# Side-chain swaps in a nanobody against a Clostridium helix-turn-helix protein

The target is a helix-turn-helix domain-containing protein from Clostridium.

Target sequence: MGDYMEVLSIGEKIKRARIYKGYTLKDVCDNKISVSKLSCIENDKVVPESWILEYISSKLNLDIEYLNEDVETQINKNIKQIIKNSDSEDYAKKLKYNLIIADKYGHYELAVSIMHLIFRYFINKNNLKEAQEWFC

Starting nanobody, numbered sequentially along its chain: QVKLQQSGGGLVQPGGSLRLSCAASESIGSLSLMGWYRQAPGNQRELVATIFNGGLTNYADSVKGRFTISRDNAKNTVYLQMNNLEPGDTAVYYCNLLRLSRSGDLRLYWGQGTQVTVSS

Folding the sequences together gives this model.
Amino acid sequence: MGDYMEVLSIGEKIKRARIYKGYTLKDVCDNKISVSKLSCIENDKVVPESWILEYISSKLNLDIEYLNEDVETQINKNIKQIIKNSDSEDYAKKLKYNLIIADKYGHYELAVSIMHLIFRYFINKNNLKEAQEWFC
Amino acid sequence: QVKLQQSGGGLVQPGGSLRLSCAASESIGSLSLMGWYRQAPGNQRELVATIFNGGLTNYADSVKGRFTISRDNAKNTVYLQMNNLEPGDTAVYYCNLLRLSRSGDLRLYWGQGTQVTVSS
């Protein structure tokens, strides 16, 4: 299903998984890393070292490849899926979600690409209305 | 609601130049794409050029190197400088704006259109 499209940073993935398991920051840290360090990682203030990411992945039972997938890759996967369903009623809504995230993380060329898709959608929709006016 | 007021256009000989302007009635915000489409008689509308709020531009292959899109944020205005015009550039040129409204909706706005005619 292409309906679940949430884009999360590394920190957001970690925080969500921790909260889902009902763990505190201290539970995950377990004297291997500082609570301050984990908090900074969850808030995207610090890029975790490889061993820390592997430790967190193991502690939270997360796929390391899932954890490492960056925002840009997630958006590109979403866009491919959205394009396959270009007739869906929520096409523009799904594109808008990804556009806001691309802008938030500074992926401006990707943001422009998404805006062109939205632009084409509105142009095509306008053409369909004009054709129907001729037959009404 | 944003209104787009176009100016410029007219009749020019091949090889000539024209400058189109499109003024927005209010500030257009950070997530916005402005540009021009053109429509020749009997043809579909085609994208000519776009400019993103951050300055990134995009051009149709048929106009690259001849047309330049630019933006004056203080005047809420975009410009299309058209050089080395060819008869194939003859069309009605429509300015457009795609942006998020204050209510969070994506909105597409159109200018009134301006005729560009390139003939000897």
């Amino acid at each position: 299903m292409g309906d679940y499209m949430e884009v999360l940073s590394i920190g957001e993935k970690i925080k969500r998984a921790r909260i889902y398991k009902g763990y505190t920051l201290k539970d995950v840290c377990d004297n291997k890393i500082s609570v301050s360090k984990l908090s900074c990682i969850e808030n995207d203030k610090v890029v975790p070292e490889s061993w820390i990411l592997e430790y967190i992945s193991s502690k939270l039972n997360l796929d390391i490849e899932y954890l490492n997938e960056d925002v840009e890759t997630q958006i590109n996967k979403n866009i491919k899926q959205i394009i396959k369903n270009s007739d869906s009623e929520d096409y523009a809504k799904k594109l808008k979600y990804n556009l806001i995230i691309a802008d938030k993380y500074g992926h401006y060329e990707l943001a422009v690409s998404i805006m062109h898709l939205i632009f084409r959608y509105f142009i095509n929709k306008n053409n369909l209305k004009e054709a129907q006016e001729w037959f009404c | 609601q944003v209104k787009l007021q176009q100016s410029g256009g007219g009749l020019v000989q091949p090889g000539g130049s024209l400058r189109l302007s499109c003024a927005a009635s209010e500030s257009i915000g950070s997530l916005s794409l402005m540009g021009w489409y053109r429509q020749a008689p009997g043809n579909q509308r085609e994208l000519v050029a776009t400019i993103f709020n951050g300055g990134l531009t995009n051009y149709a292959d048929s106009v690259k190197g001849r047309f330049t899109i630019s933006r004056d944020n203080a005047k809420n205005t975009v410009y299309l400088q058209m050089n080395n015009l060819e008869p194939g550039d003859t069309a009605v040129y429509y300015c457009n704006l795609l942006r998020l409204s204050r209510s969070g909706d994506l909105r597409l706005y159109w200018g009134q259109g301006t005729q560009v005619t390139v003939s000897s």

None of these binders has been made or tested, so every structure and outcome here is a computed prediction.

## 1. L31F

Problem: What happens when L31, in the binder's CDR1, becomes an aromatic residue?

Solution: L31F is predicted to be damaging. The original leucine rests against target L99 and D103, whereas the phenylalanine variant cannot be placed on the target with confidence. Both side chains are hydrophobic, so the larger, rigid ring may simply be the wrong shape. The starting design stays.

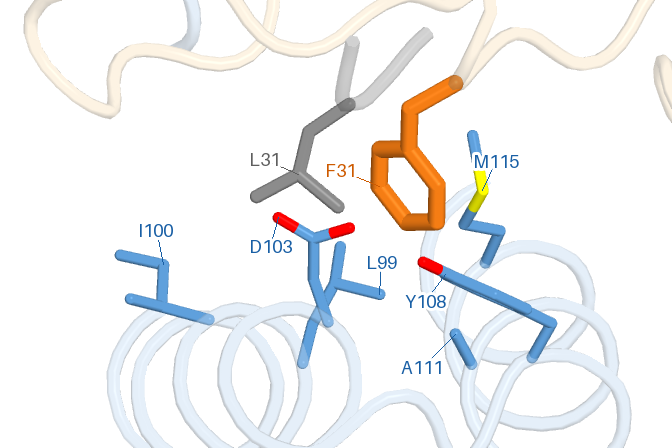
L31F near target L99, I100 and D103, with the old side chain in gray, the new one in orange and target residues in blue. Dashes in these pictures mark polar contacts in a single prediction; the description keeps to bonds found in a majority of the models.

## 2. L33F

Problem: How does the same swap fare two residues further along CDR1?

Solution: L33F scores below the starting design. Binder L33 makes a nonpolar contact with target M115, and with phenylalanine there, no reliable binding arrangement emerges. A ring can pair well with methionine, but this spot may lack room for one.

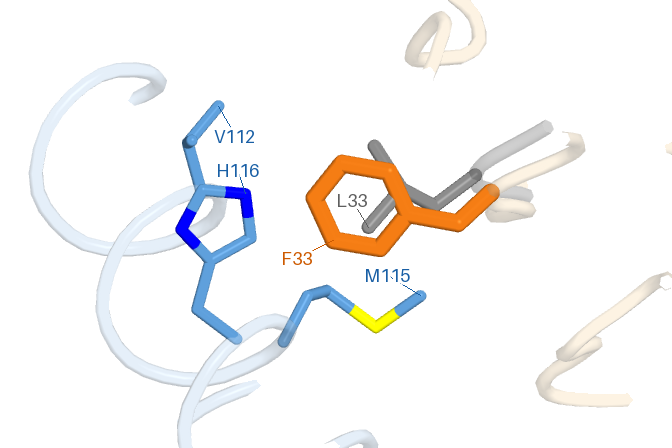
L33F beside target V112, M115 and H116.

## 3. L31N

Problem: Can binder position 31 take a polar side chain of roughly leucine's size?

Solution: The predicted effect of L31N is negative. An amide could in principle hydrogen-bond to target D103, but it is a poor partner for target L99, which the leucine also touches. The variant's placement is uncertain. Taken with L31F, this suggests that both shape and nonpolar character matter here.

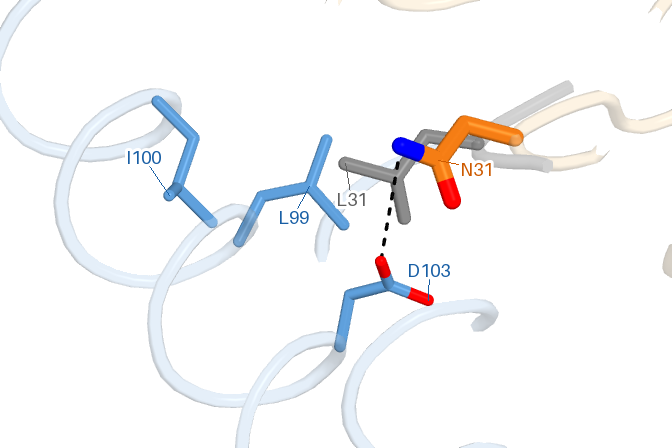
L31N with target L99, I100 and D103.

## 4. L100Q

Problem: Does glutamine suit position 100 in the binder's CDR3?

Solution: L100Q ranks worse than the starting design. The leucine lies against target K96, and the glutamine variant has no dependable fit on the target. Lysine is charged only at its tip, so leucine probably uses its hydrocarbon stem, which an amide would cover less well.

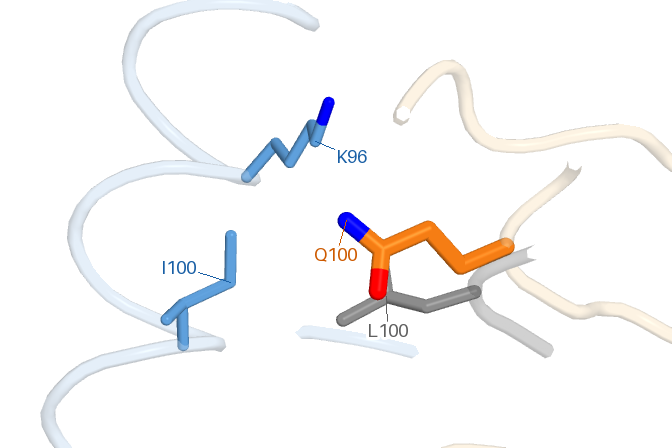
L100Q next to target K96 and I100.

## 5. L33P/L98W

Problem: What follows from putting proline in CDR1 and tryptophan in CDR3 together?

Solution: L33P/L98W is predicted to be damaging. In the starting design, binder L33 touches target M115, while binder L98 nestles among target M115, I118, F119 and F122. The variant settles into no trustworthy position. Proline may distort its loop, or tryptophan may crowd the hydrophobic patch, but the effects cannot be separated.

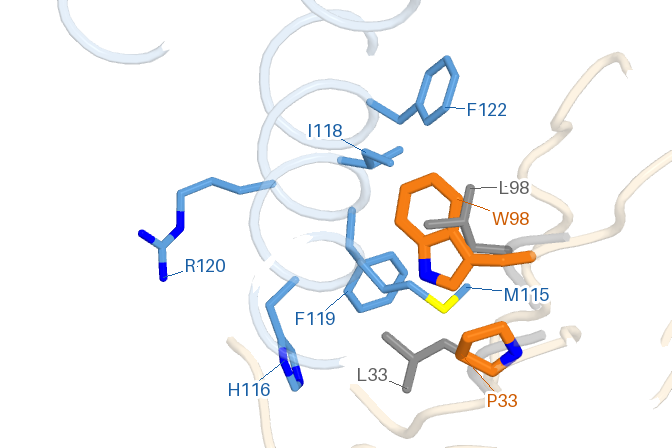
L33P/L98W laid onto the earlier design's pose, near target M115, H116, I118, F119 and F122.

## 6. G54R

Problem: What does a long, positively charged side chain do in place of G54 in the binder's CDR2?

Solution: With G54R, the modelled interface improves greatly. The glycine has no lasting contact with the target, while arginine forms a salt bridge with target D103 and lies against target Y108. Its charged tip suits the carboxylate, and its stem and flat end can both rest on a ring. These gains appear to outweigh the loss of packing between binder N58 and target H116. This variant becomes the best design so far.

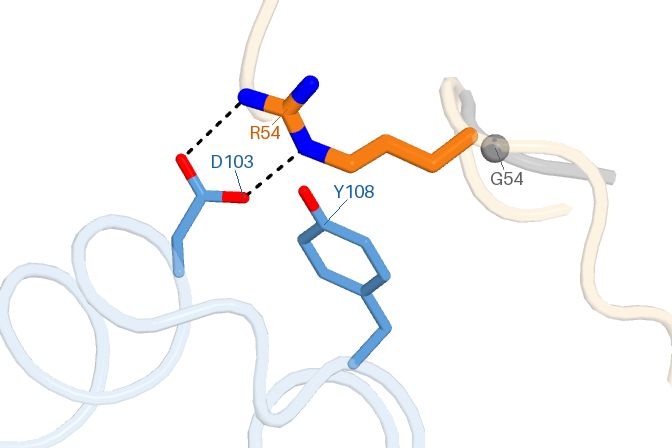
G54R with target D103 and Y108.

## 7. F52L/N58V

Problem: With R54 in place, how do aliphatic residues fare at binder positions 52 and 58, in CDR2?

Solution: F52L/N58V scores far below the best design so far. Binder F52 spreads over target Y108, A111, V112 and M115, and binder N58 hydrogen-bonds to target H116. After the swaps, the model cannot dock the nanobody convincingly. Leucine offers less surface than the ring, and valine's side chain cannot hydrogen-bond, so either change could be responsible.

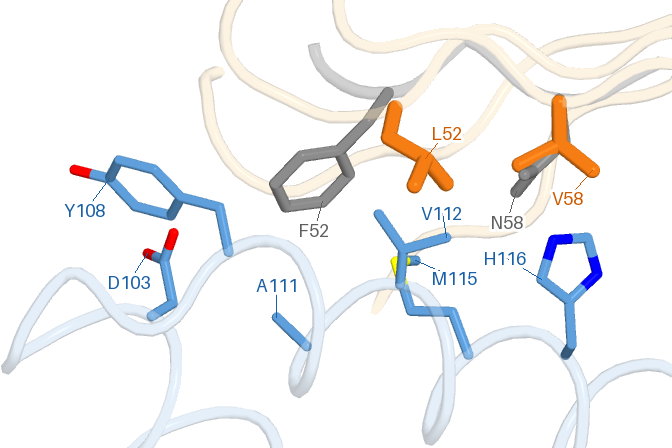
F52L/N58V laid onto the earlier design's pose, near target Y108, A111, V112, M115 and H116.

## 8. N58T/L98M

Problem: What about a milder pair, threonine in CDR2 and methionine in CDR3?

Solution: N58T/L98M is predicted to be tolerated, ranking about level with the best design so far. Binder T58 touches target H116 without asparagine's hydrogen bond. Binder M98 keeps leucine's contacts with target M115, I118 and F119 but loses F122.

The nanobody also shifts. Binder L33, R45 and L106 pick up target V112, L128 and L99 respectively, while binder L100 leaves target K96 and binder L106 leaves target F122. Gains and losses seem to cancel, and the swaps are not carried forward.

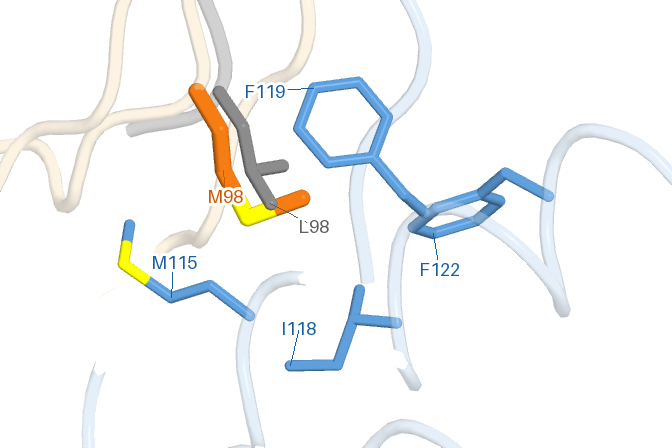
L98M among target M115, I118, F119 and F122.

## 9. L33F/R54N

Problem: How does phenylalanine at binder position 33 behave when paired with asparagine at 54?

Solution: The predicted effect of L33F/R54N is strongly negative. Beforehand, binder L33 touches target M115 and H116, and binder R54 engages target D103 and Y108. The variant has no credible docked position. A short, neutral asparagine cannot make the salt bridge, but L33F alone already unsettles the starting design, so the blame cannot be pinned on R54N.

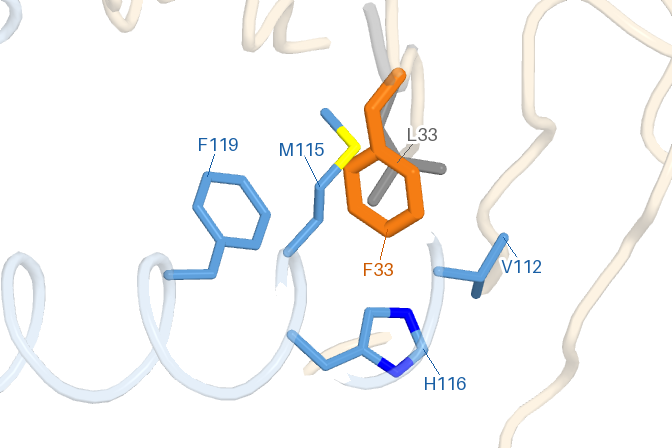
L33F with target V112, M115, H116 and F119.

## 10. L33N

Problem: Is a compact polar residue an option at binder position 33?

Solution: L33N ranks far worse than the best design so far. Leucine's packing against target M115 and H116 gives way to an uncertain placement of the whole nanobody. Burying an amide beside methionine is probably costly. Every variant that replaces this leucine has fared worse, suggesting a need for a medium-sized, branched hydrophobic side chain.

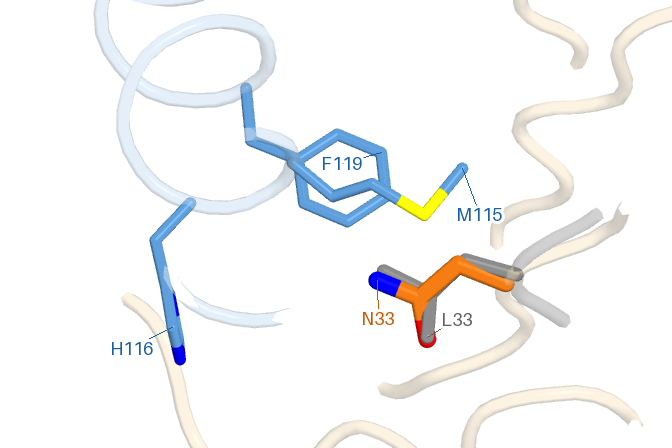
L33N near target M115, H116 and F119.

## 11. N53H/R54V

Problem: What happens when neighbouring CDR2 positions 53 and 54 become histidine and valine?

Solution: N53H/R54V is predicted to be advantageous. Binder N53 has no consistent target partner, but H53 lies against target D103 and hydrogen-bonds to it. Binder V54 gives up arginine's salt bridge while staying on target Y108. The pair seems to divide arginine's work between a hydrogen-bond donor and a compact nonpolar group, though neither swap is tested alone.

Elsewhere, binder L31 gains target M115 and binder R45 gains target W134, while binder L56 loses target V112 and binder N96 loses target F119. Both swaps are carried forward in the new best design so far.

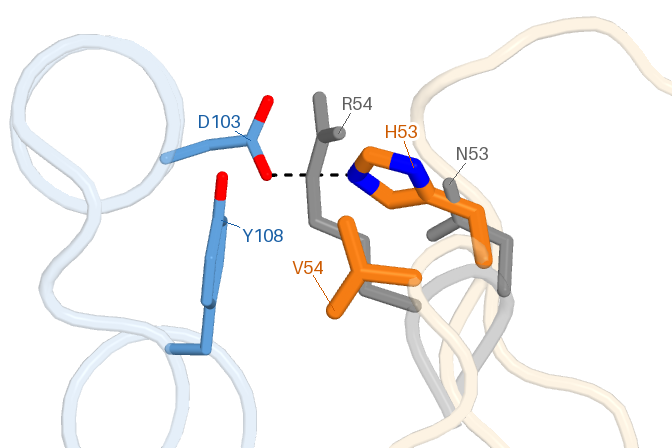
N53H/R54V with target D103 and Y108.

## 12. Y109F

Problem: Does it matter if Y109, in the binder's CDR3, loses its hydroxyl group?

Solution: Y109F is predicted to be tolerated, with no clear gain or loss. Neither ring stays in contact with the target, which probably explains the indifference. The contact between binder R45 and target W134 disappears at little apparent cost. The tyrosine is kept.

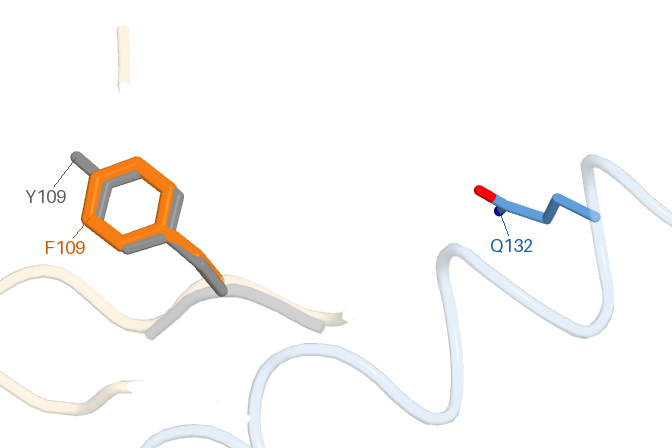
Y109F with target Q132.

## 13. G104P

Problem: Can proline stand in for G104 in the binder's CDR3?

Solution: With G104P, the modelled interface deteriorates. Glycine and proline both make a backbone hydrogen bond to target K96, so the contacts do not explain the result. One possibility is that proline's ring strains a loop shape that glycine adopts easily.

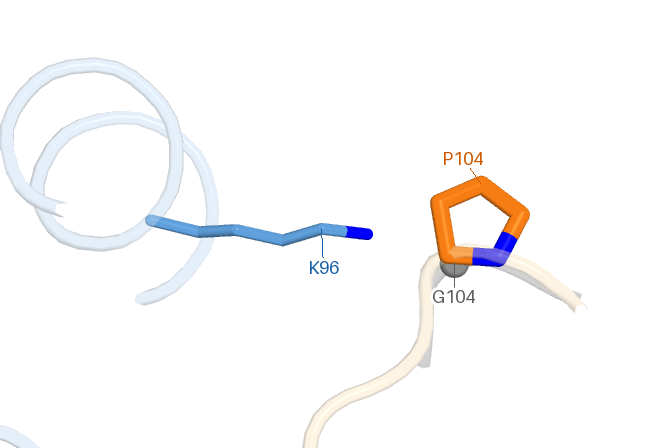
G104P beside target K96.

## 14. S32I/L108F

Problem: How does the binder respond to bulkier hydrophobic residues at 32 in CDR1 and 108 in CDR3?

Solution: S32I/L108F scores far below the best design so far. Binder S32 only grazes target M115, and isoleucine finds no steady partner. Binder L108 touches target F119 and F122, but phenylalanine retains only F119.

Binder L31 also loses target I100 and M115, and binder R45 loses target W134. At target H116, a hydrogen bond from binder T50 and packing from binder N58 appear, apparently without compensating. The added bulk may disturb the hydrophobic fit, though neither swap is isolated.

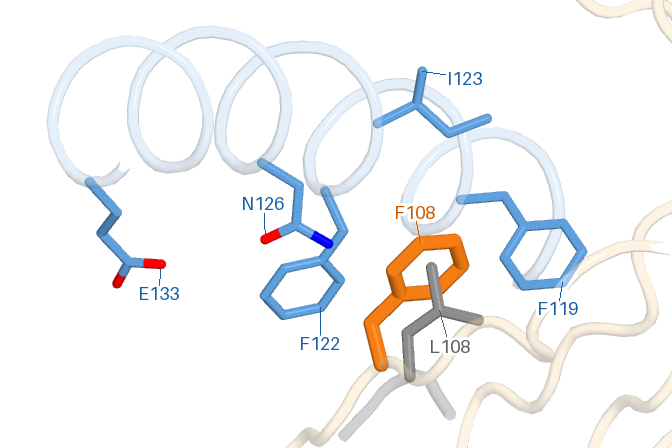
L108F near target F119, F122 and I123.

## 15. V54H/R107Y

Problem: What comes of placing histidine at 54 in CDR2 and tyrosine at 107 in CDR3?

Solution: V54H/R107Y is predicted to be severely damaging. Like valine, binder H54 rests on target Y108, and it adds hydrogen bonds to target D103 and Y108. Binder R107 just brushes target F122, while tyrosine makes no stable contact. Binder L56 regains target V112, and binder L31 loses target M115.

These contacts do not readily account for so large a drop, and either swap may be the cause. Extra hydrogen bonds are no guarantee of a better prediction.

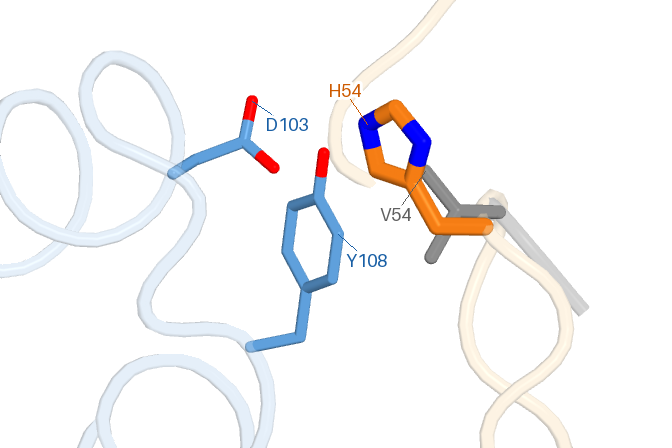
V54H with target D103 and Y108.

## 16. L100Y

Problem: Is a large aromatic side chain suited to binder position 100, in CDR3?

Solution: With L100Y, the modelled interface deteriorates sharply. Leucine touches target K96 and I100, whereas tyrosine keeps only K96. Binder L31 also loses target I100 and M115, and binder L98 loses target I118. The ring may push neighbouring side chains off the target. Together with L100Q, this points to a preference for a compact nonpolar residue.

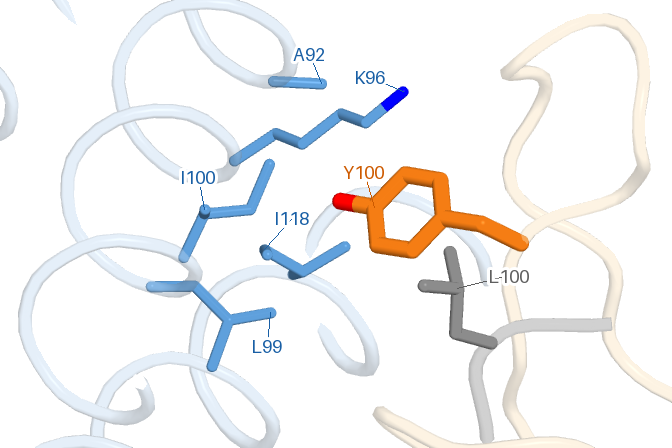
L100Y near target K96, L99, I100 and I118.

## What this target wants from a binder

The best design overall is the variant from trial 11, which differs from the start by N53H/G54V. It ranks far better than the starting nanobody, and its predicted interface is moderately confident.

Final sequence: QVKLQQSGGGLVQPGGSLRLSCAASESIGSLSLMGWYRQAPGNQRELVATIFHVGLTNYADSVKGRFTISRDNAKNTVYLQMNNLEPGDTAVYYCNLLRLSRSGDLRLYWGQGTQVTVSS

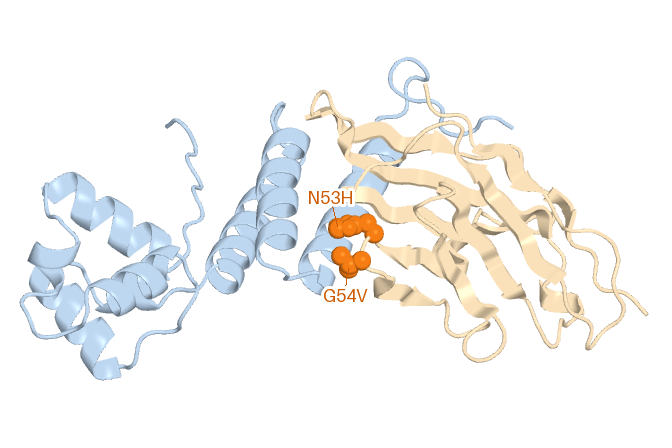
The whole final complex, with the target in pale blue, the binder in pale orange and side chains that differ from the start as orange spheres.

The predictions favor close hydrophobic packing on the target's helices. Binder L98, L106 and L108 together cover the patch formed by target M115, I118, F119 and F122, with framework Y37 and W110 also touching F119. Binder F52 spans target Y108, A111, V112 and M115. Leucine is preferred over every replacement tried at binder positions 31, 33 and 100, which between them meet target K96, L99, I100 and M115. Glycine is favored over proline at binder position 104, whose backbone bonds to target K96.

The predicted gains come from CDR2 reaching target D103 and Y108. Arginine at binder position 54 serves both, but the higher-ranked arrangement uses H53 to hydrogen-bond to the aspartate and V54 to rest on the tyrosine.

The predictions argue against aromatic rings or polar amides at binder positions 31, 33 and 100, and against proline at 104. Shrinking binder F52 or enlarging binder L98 or L108 also looks risky, though that evidence comes only from paired swaps.